The target is a DUF2158 domain-containing protein from Hyphomicrobiales, and the sequence used here may be just one domain of it. Its binding site spans several strands, a helix and neighbouring loops, and the binder is a helical miniprotein of 91 residues.

Target sequence: MTYRTGDHVKHIPSGEEWVVAWCDGDDLAWCGWPDGMARTSDCRLVKRASDDEHMRAVFEVSKSDGPRGAKVRRMYPEVAARAAKEGE

Starting binder: GKTLKERQEEALEKWKKDKSLAKTSLNALKSIKKAKTKEQKETLIALFLIFFGPDLFEALLEIQVENGELSEEEKKEFSKYAKEFIKENNN

Computed backbone of the complex, before any changes:
């Protein structure tokens, strides 16, 4: 199962439910503190983000400092460029 | 149209009936409370508003204060960030 920024997933081993920050193969990061990663294969889909929700979430995460923001900026460079320009 | 209070009550009623919505929104709120910087809180609040809406956000903050799980000062801070996001996004 391939997830994207904004999808809601359940992480089966912990029982936690997260909003996905990014998903790249079997690596998945969630929106929240502390920063962390999980195996994509350990998650199941709870609710797929609409295209609008996905793109709005990408925009907001791409503005954040830290490894999640950095990863999202690399995965979505066009959105990251727009966010940087609007921040001026 | 509906009053702010009516919209918040409707959001809360929907929230009470949907286990997945309740679990993910409460986890999101927990993350906001644990965030260590203003920037982290602002990002997490913006995401909350995108996925769960401002009416549910304010309703949950009120409940958290009533239950002693959030201070009035924290509620005012979080509400301020939410209003700033809405103003900036015309939502």
């Amino acid at each position: 199962m391939t997830y994207r920024t904004g999808d809601h997933v359940k992480h089966i081993p912990s029982g936690e439910e997260w909003v996905v920050a990014w998903c790249d193969g079997d690596d998945l990061a969630w929106c929240g503190w502390p920063d962390g990663m999980a195996r994509t294969s350990d998650c199941r889909l709870v609710k797929r983000a609409s295209d609008d929700e996905h793109m709005r979430a990408v925009f907001e995460v791409s503005k954040s400092d830290g490894p999640r923001g950095a990863k999202v900026r690399r995965m979505y460079p066009e959105v990251a460029a727009r966010a940087a320009k609007e921040g001026e | 149209g509906k009053t702010l209070k009516e919209r918040q009550e409707e959001a809360l009623e929907k929230w009470k009936k949907d286990k997945s919505l309740a679990k993910t929104s409460l986890n999101a709120l927990k993350s906001i409370k644990k965030a260590k910087t203003k920037e982290q809180k602002e990002t997490l609040i913006a995401l909350f508003l995108i996925f769960f809406g401002p009416d549910l956000f304010e309703a949950l903050l009120e409940i958290q204060v009533e239950n002693g799980e959030l201070s009035e000062e924290e509620k005012k801070e979080f509400s301020k960030y939410a209003k700033e996001f809405i103003k900036e996004n015309n939502n």

Every structure and outcome here is a computed estimate, and none comes from a laboratory measurement. At the start, the binder's second helix lies along the target's Glu17, Gly32 and Trp33, while its third helix reaches from the target's Asp65 past Ala57 to His8 and Val19. Each mutant is made from the best design so far, the incumbent, and is compared with it. All mutations are in the binder.

Should a mutant with Ser20→Asn and Ile50→Val be a priority to make? Ser20, in the second helix, hydrogen-bonds to the target's Glu17, and Ile50, in the third, rests against the target's Glu53 and Arg56. No, predicted binding falls, and the starting design stays. The mutant has no reliable docked position, so its contacts cannot be read. Asparagine may fit the hydrogen bond less well, or valine may be too short to reach the target helix.

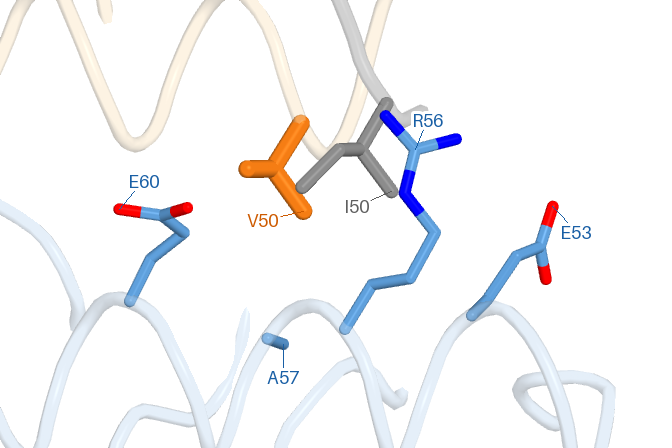
Ile50→Val beside the target's Glu53, Arg56, Ala57 and Glu60, with the old side chain gray, the new one orange and target residues blue. Here and below, any dashes link polar atoms that lie close in one sampled model; some don't hold up in repeat predictions, and the text doesn't count them.

Does Glu39→Ser outperform the incumbent? Glu39, in the third helix, lies against the target's Asp65, bringing two negative charges together. No, the two designs are predicted to perform alike, and the mutation is set aside. Serine only grazes the target's Lys63, Ser64 and Asp65, and the binder's Lys36 leaves the target's Trp33. Relief from repulsion may be offset by lost packing.

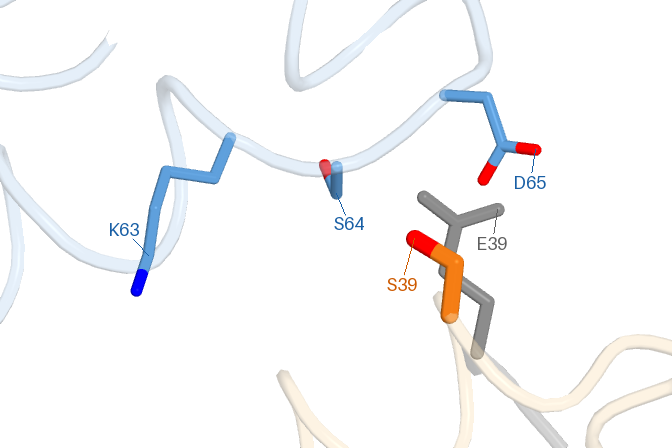
Glu39→Ser near the target's Lys63, Ser64 and Asp65.

How does Ala28→Leu look for binding? Ala28, in the second helix, has no lasting contact with the target. Very promising: predicted binding improves greatly, and this mutant becomes the incumbent. Leucine reaches the target's Cys31. The binder's Ser31 now lies against the target's Trp33 and hydrogen-bonds to its backbone, although the binder's Phe51 loses touch with the target's His8. The larger nonpolar side chain probably fills a gap and helps seat the helix against this loop.

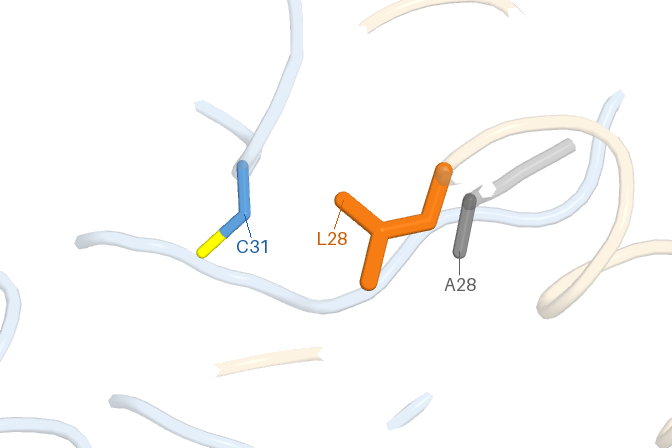
Ala28→Leu beside the target's Cys31.

Which is expected to bind more tightly, the incumbent or a mutant with Ser31→Asn and Phe51→His? Ser31 holds the target's Gly32 and Trp33, and Phe51, in the third helix, covers the target's Gly6, Val19, Glu53 and Ala57. The incumbent, by a wide margin. The mutant does not settle convincingly on the target. Histidine brings a polar ring to a patch that probably prefers a nonpolar one, and asparagine may crowd the loop; either could be responsible.

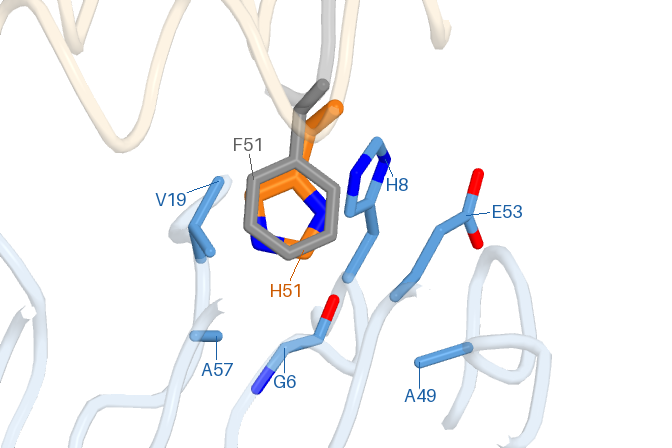
Phe51→His among the target's Gly6, His8, Val19, Ala49, Glu53 and Ala57.

Is the pairing of Gln40→Met and Ile50→Met worth prioritizing? Both sit in the third helix, Gln40 against the target's Trp33 and Ile50 against its Arg56. No, modelled binding falls sharply, and both are dropped. Met40 gives up the tryptophan and only brushes the target's Asp65, while Met50 touches the target's Arg56 and Ala57. The lost tryptophan contact and the greater flexibility of methionine may contribute, but the contacts hardly explain so large a fall.

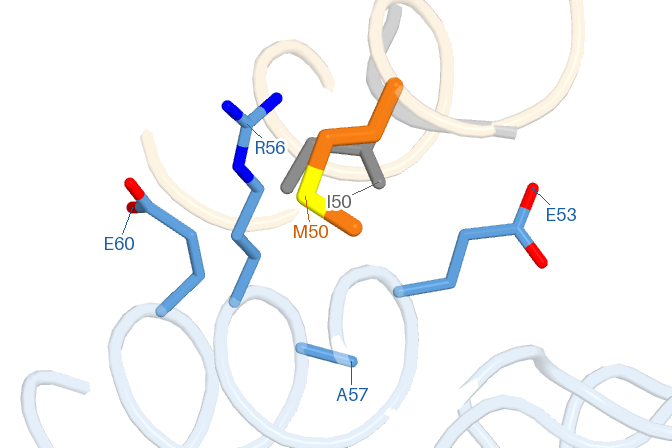
Ile50→Met beside the target's Glu53, Arg56, Ala57 and Glu60.

Does Ala46→Pro beat the incumbent? Ala46, within the third helix, sits against the target's Glu60. No, it is predicted to underperform and is discarded. Proline keeps that contact, and the binder even gains a hydrogen bond from Asn27 to the target's Glu16 and packing from Phe52 to the target's Val19. The likelier cost lies in the backbone: proline cannot donate a helical hydrogen bond and may strain this central helix.

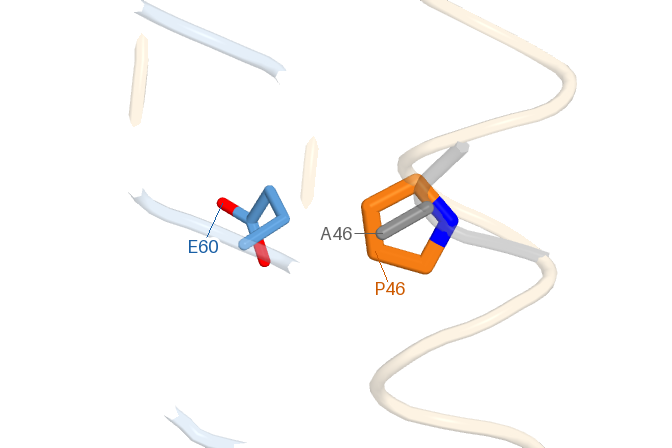
Ala46→Pro beside the target's Glu60.

What is the outlook for Thr24→Ile together with Glu39→Ser? Thr24, in the second helix, lies on the target's His8, Glu17 and Trp18. Glu39 touches the target's Ser64 and hydrogen-bonds to the backbone of its Asp65, close to that residue's like charge. Promising: computed binding improves, and both mutations are carried forward. Ile24 keeps threonine's partners and adds the target's Val19, while Ser39 makes only glancing contact. The binder's Phe51 regains the target's His8, and its Leu28 eases away from the target's Cys31. Isoleucine retains threonine's branched shape with more nonpolar surface. Since Glu39→Ser alone was neutral in an earlier background, Ile24 is the likelier source of the gain.

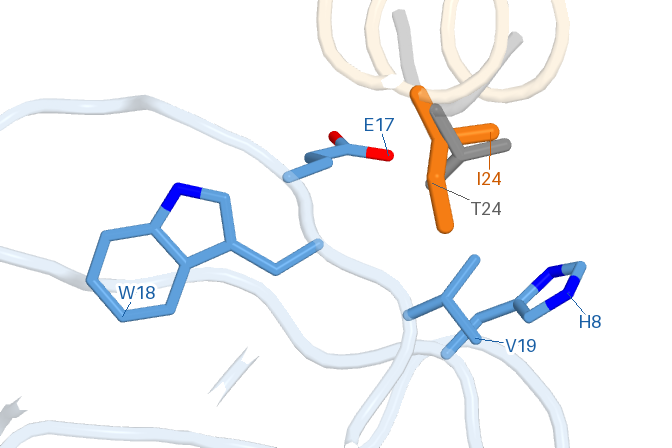
Thr24→Ile against the target's His8, Glu17, Trp18 and Val19.

Between Gln40→Arg and the incumbent, which is expected to hold the target more tightly? Gln40 now leans on the target's Trp33 and hydrogen-bonds to its Asp65. Neither; they look equivalent in the prediction, so glutamine stays. Arginine forms a salt bridge with the target's Asp35 but also approaches its positive Arg68, and the binder's Lys30 picks up the target's Trp33. The gains and losses plausibly cancel.

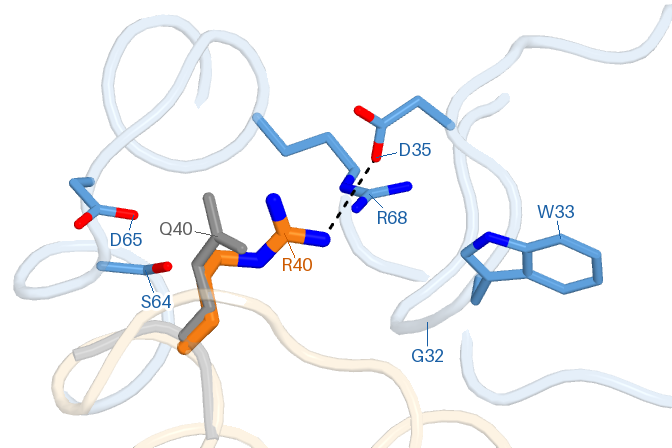
Gln40→Arg near the target's Trp33, Asp35, Asp65 and Arg68.

Should Ser20→His with Glu74→Asp move up the list of binders to make? Ser20 hydrogen-bonds to the target's Glu17, while Glu74, in the fifth helix, has no regular partner on the target. Yes, predicted binding rises, and the incumbent takes on both. His20 keeps the hydrogen bond and lays its ring against the target's Glu17 and Val46, and the binder's Ser39 settles onto the target's Asp65. Asp74 remains out of contact. A side chain that both bonds and packs is a plausible explanation, though neither mutation is tried alone.

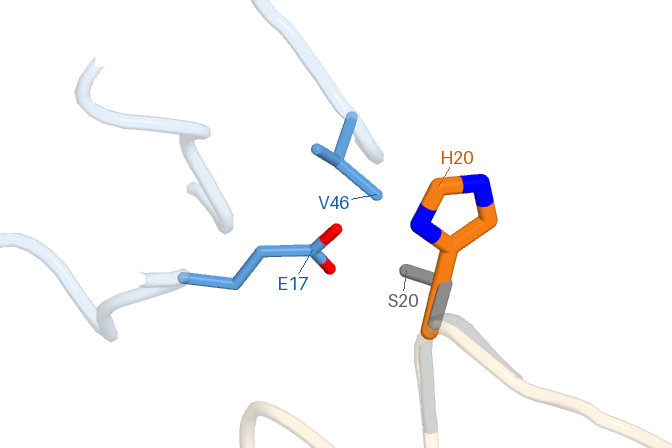
Ser20→His beside the target's Glu17 and Val46.

Does a mutant with Ile24→Leu and Leu28→Trp do better than the incumbent? Ile24 spans the target's His8, Glu17, Trp18 and Val19, whereas Leu28 just skims the target's Cys31. No, it is predicted to underperform badly and is left behind. Leu24 loses the target's Glu17, and Trp28 presses on the target's Val19 and Cys31. The third helix gains some contact with the target helix, but the binder's Ser39 and Leu44 release the target's Asp65 and Cys31, respectively. The bulky ring may wedge the binder out of position, and the altered branching at 24 may add to the cost.

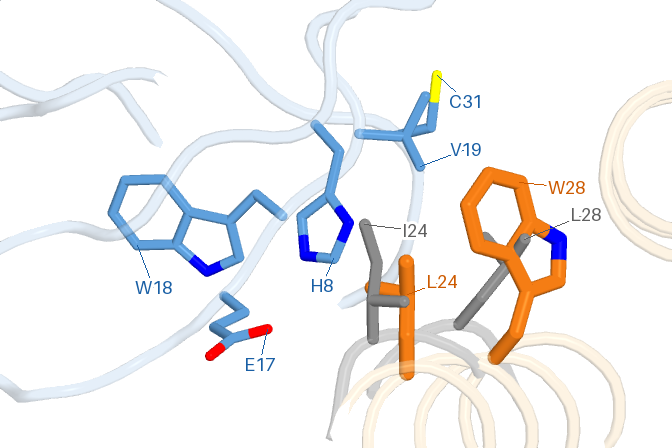
Ile24→Leu and Leu28→Trp by the target's His8, Glu17, Trp18, Val19 and Cys31.

How do Leu28→Phe and Phe51→Leu look together? Leu28 lightly touches the target's Cys31, and Phe51 covers the target's Gly6, His8, Val19, Glu53 and Ala57. Very poor: modelled binding deteriorates steeply, and neither is kept. Phe28 meets the target's Val19 and Cys31, but Leu51 retains only the target's Val19 and Glu53. A ring added at 28 seems unable to replace the broad coverage of a ring at 51, and may itself be too large.

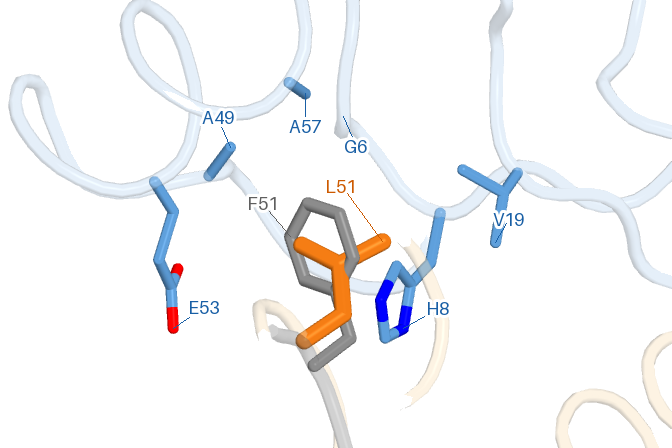
Phe51→Leu among the target's Gly6, His8, Val19, Ala49, Glu53 and Ala57.

If Leu28→Phe is paired with Phe51→Pro, is the mutant or the incumbent predicted to bind more tightly? The same light touch on the target's Cys31 and broad contact around its Val19 are in play. The incumbent is, by far. Phe28 contacts the target's Cys31, while Pro51 scarcely reaches the target's His8 and Glu53. Contacts shift along the third helix, and the binder's Ser39 lets go of the target's Asp65. Proline probably both empties the patch and disturbs the helix, though the share due to Phe28 is unknown.

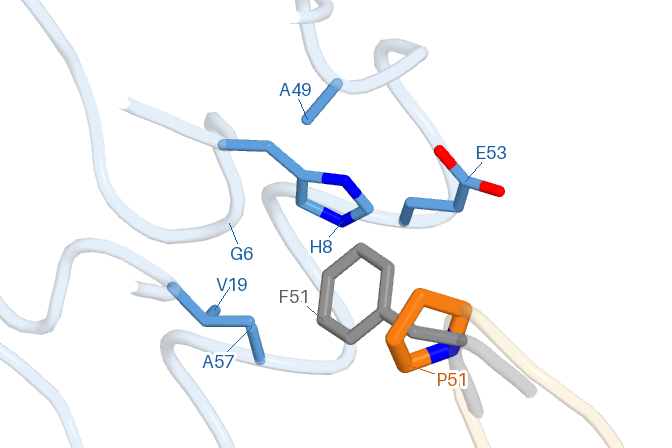
Phe51→Pro among the target's Gly6, His8, Val19, Ala49, Glu53 and Ala57.

Does Lys34→Asn deserve priority? Lys34, in the second helix, rests on the target's Trp33. There is no particular reason to favor it; expected binding is about the same, and lysine stays. Asparagine touches the same tryptophan, which suggests that this contact needs neither a long side chain nor a positive charge.

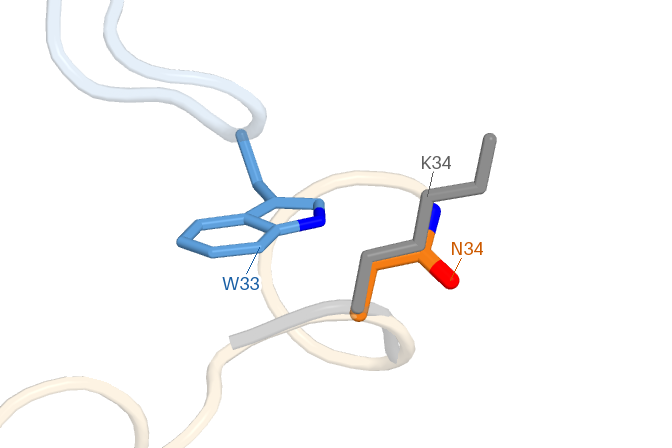
Lys34→Asn beside the target's Trp33.

Can Lys34→Glu with Phe51→Val outperform the incumbent? Lys34 lies on the target's Trp33, and Phe51 bridges the target's strands and helix. No, the prediction has it underperforming, and the incumbent stands. Glu34 hardly meets the tryptophan, and Val51 holds only the target's His8. The binder's Ser31 loses its hydrogen bond to the target's Trp33, and the binder's Lys36 and Ser39 lose packing. Valine is probably too small, while glutamate may loosen the grip on the loop.

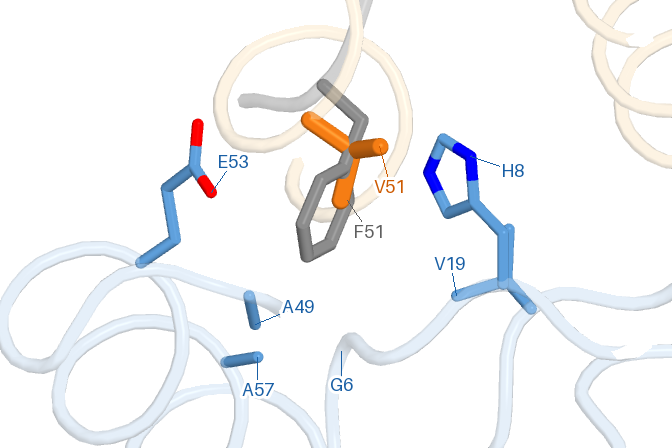
Phe51→Val among the target's Gly6, His8, Val19, Ala49, Glu53 and Ala57.

What are the prospects for Ser39→Asn with Leu47→Lys? Ser39 now hydrogen-bonds to the backbone of the target's Lys63 and Asp65, and Leu47, in the third helix, nestles among the target's Cys31, Ala57 and Val61. Very poor: predicted binding deteriorates greatly, and both are rejected. No dependable arrangement of the complex emerges. Burying lysine's charge among nonpolar residues is the likelier problem, although asparagine could also disrupt the backbone bonds.

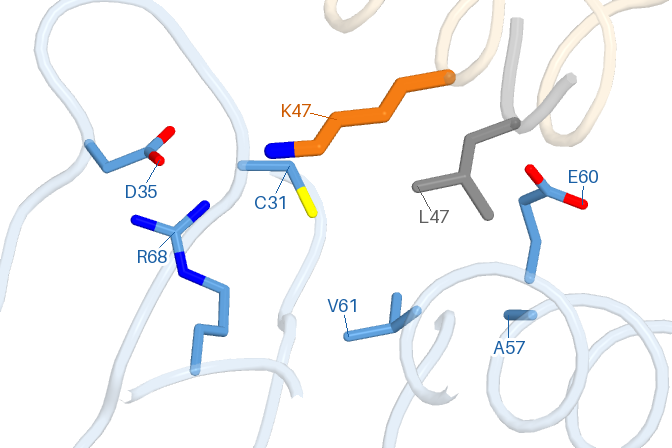
Leu47→Lys near the target's Cys31, Asp35, Ala57, Glu60, Val61 and Arg68.

Set Ser39→Arg with Gln40→Ala against the incumbent: which is predicted to bind more tightly? Ser39 bonds to the target's backbone at Lys63 and Asp65, while Gln40 now only skirts the target's Trp33 and its Ser64 to Gly66 loop. Neither; they come out about level, so the incumbent remains. Arg39 merely brushes the target, and Ala40 has no persistent contact. The binder's Lys30 replaces its Lys36 on the target's Trp33, and its Ile50 gains the target's Glu53. This edge of the interface seems forgiving, even when those hydrogen bonds go.

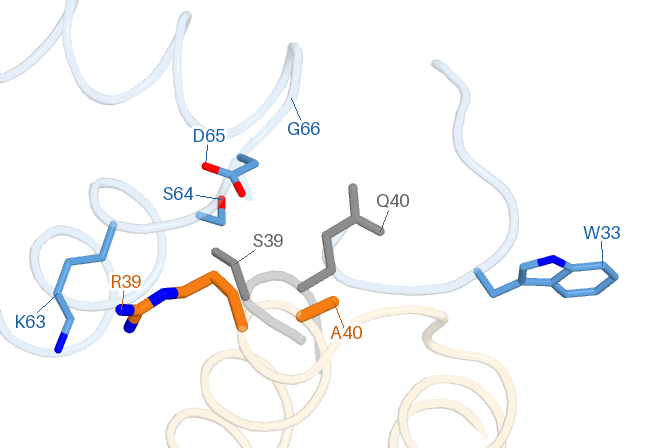
Ser39→Arg and Gln40→Ala near the target's Trp33, Lys63, Ser64, Asp65 and Gly66.

Should Ser31→Gln with Phe51→Tyr be prioritized? Ser31 sits on the target's Gly32 and Trp33, bonding to the latter's backbone, and Phe51 fills the patch between the target's Gly6 and Ala57. No, computed binding falls, and neither is adopted. Gln31 keeps the hydrogen bond but packs against the target's Trp30 and Gly32. Tyr51 adds a hydrogen bond to the backbone of the target's Gly6 and loses the target's Ala57. Among other shifts, the binder's Ile24 leaves the target's Val19, and its Lys34 and Lys36 stop packing on the target's Trp33. The larger side chains may nudge the helices out of place, at a cost that new hydrogen bonds do not repay.

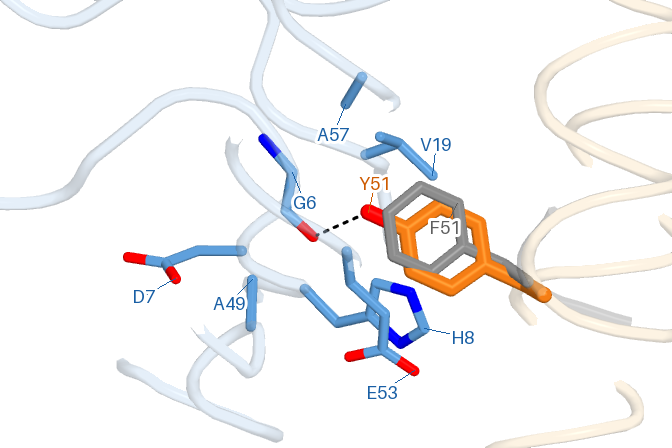
Phe51→Tyr among the target's Gly6, Asp7, His8, Val19, Glu53 and Ala57.

Does Lys36→Glu surpass the incumbent? Lys36, in the loop between the second and third helices, lies against the target's Trp33. No, they are predicted to perform alike, and lysine is retained. Glutamate keeps the tryptophan contact, though the binder's Ser39 parts from the target's Asp65. Charge appears to matter little here, perhaps because either side chain can offer its carbon stem to the ring.

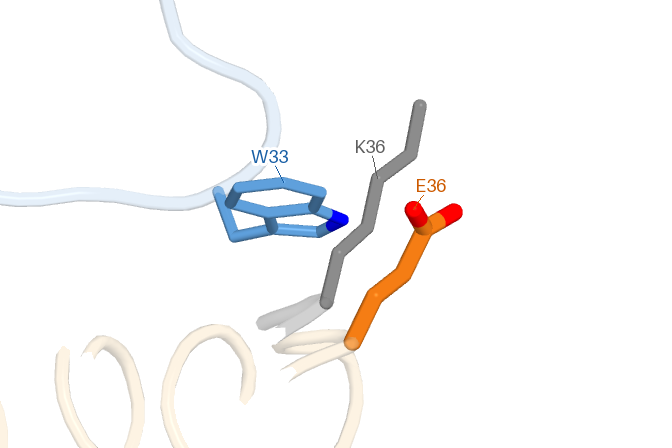
Lys36→Glu beside the target's Trp33.

The best design overall carries Ser20→His, Thr24→Ile, Ala28→Leu, Glu39→Ser and Glu74→Asp. It is predicted to bind far better than the start, with a confidently modelled interface.

Final binder: GKTLKERQEEALEKWKKDKHLAKISLNLLKSIKKAKTKSQKETLIALFLIFFGPDLFEALLEIQVENGELSEEDKKEFSKYAKEFIKENNN

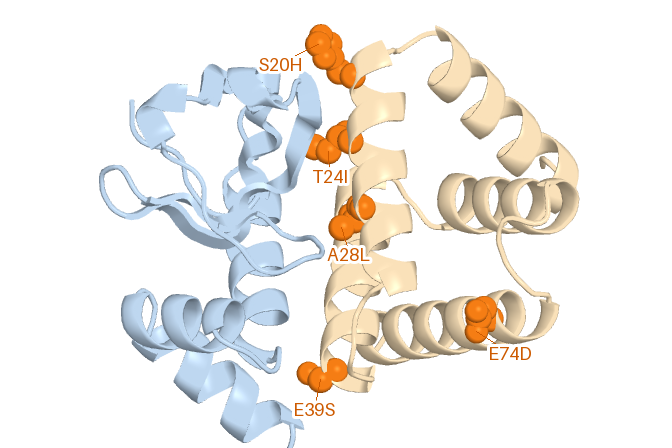
The whole final complex, with the target pale blue, the binder pale orange and the side chains that differ from the start as orange spheres.

Against this target, the predictions favor a close-fitting nonpolar centre. That means isoleucine at binder position 24, over the target's His8, Trp18 and Val19; leucine at 47, among the target's Cys31, Ala57 and Val61; and phenylalanine at 51, spanning the target's strands and helix. Every mutant that replaces Phe51 fares worse, although each carries a second mutation. Leucine at 28 gives the clearest single gain, even though its own contact with the target's Cys31 ends up light.

Around that centre, the predictions favor histidine at binder position 20, bonding to the target's Glu17, a small serine at 31 to meet the backbone of the target's Trp33, and isoleucine at 50 against the target's Arg56. Binder positions 34, 36, 39 and 40 accept some polar or charged substitutions with little predicted effect. The predictions argue against proline in the third helix and, on the evidence of paired mutations, against aromatic bulk at 28, a charge at 47, and a smaller or more polar side chain at 51.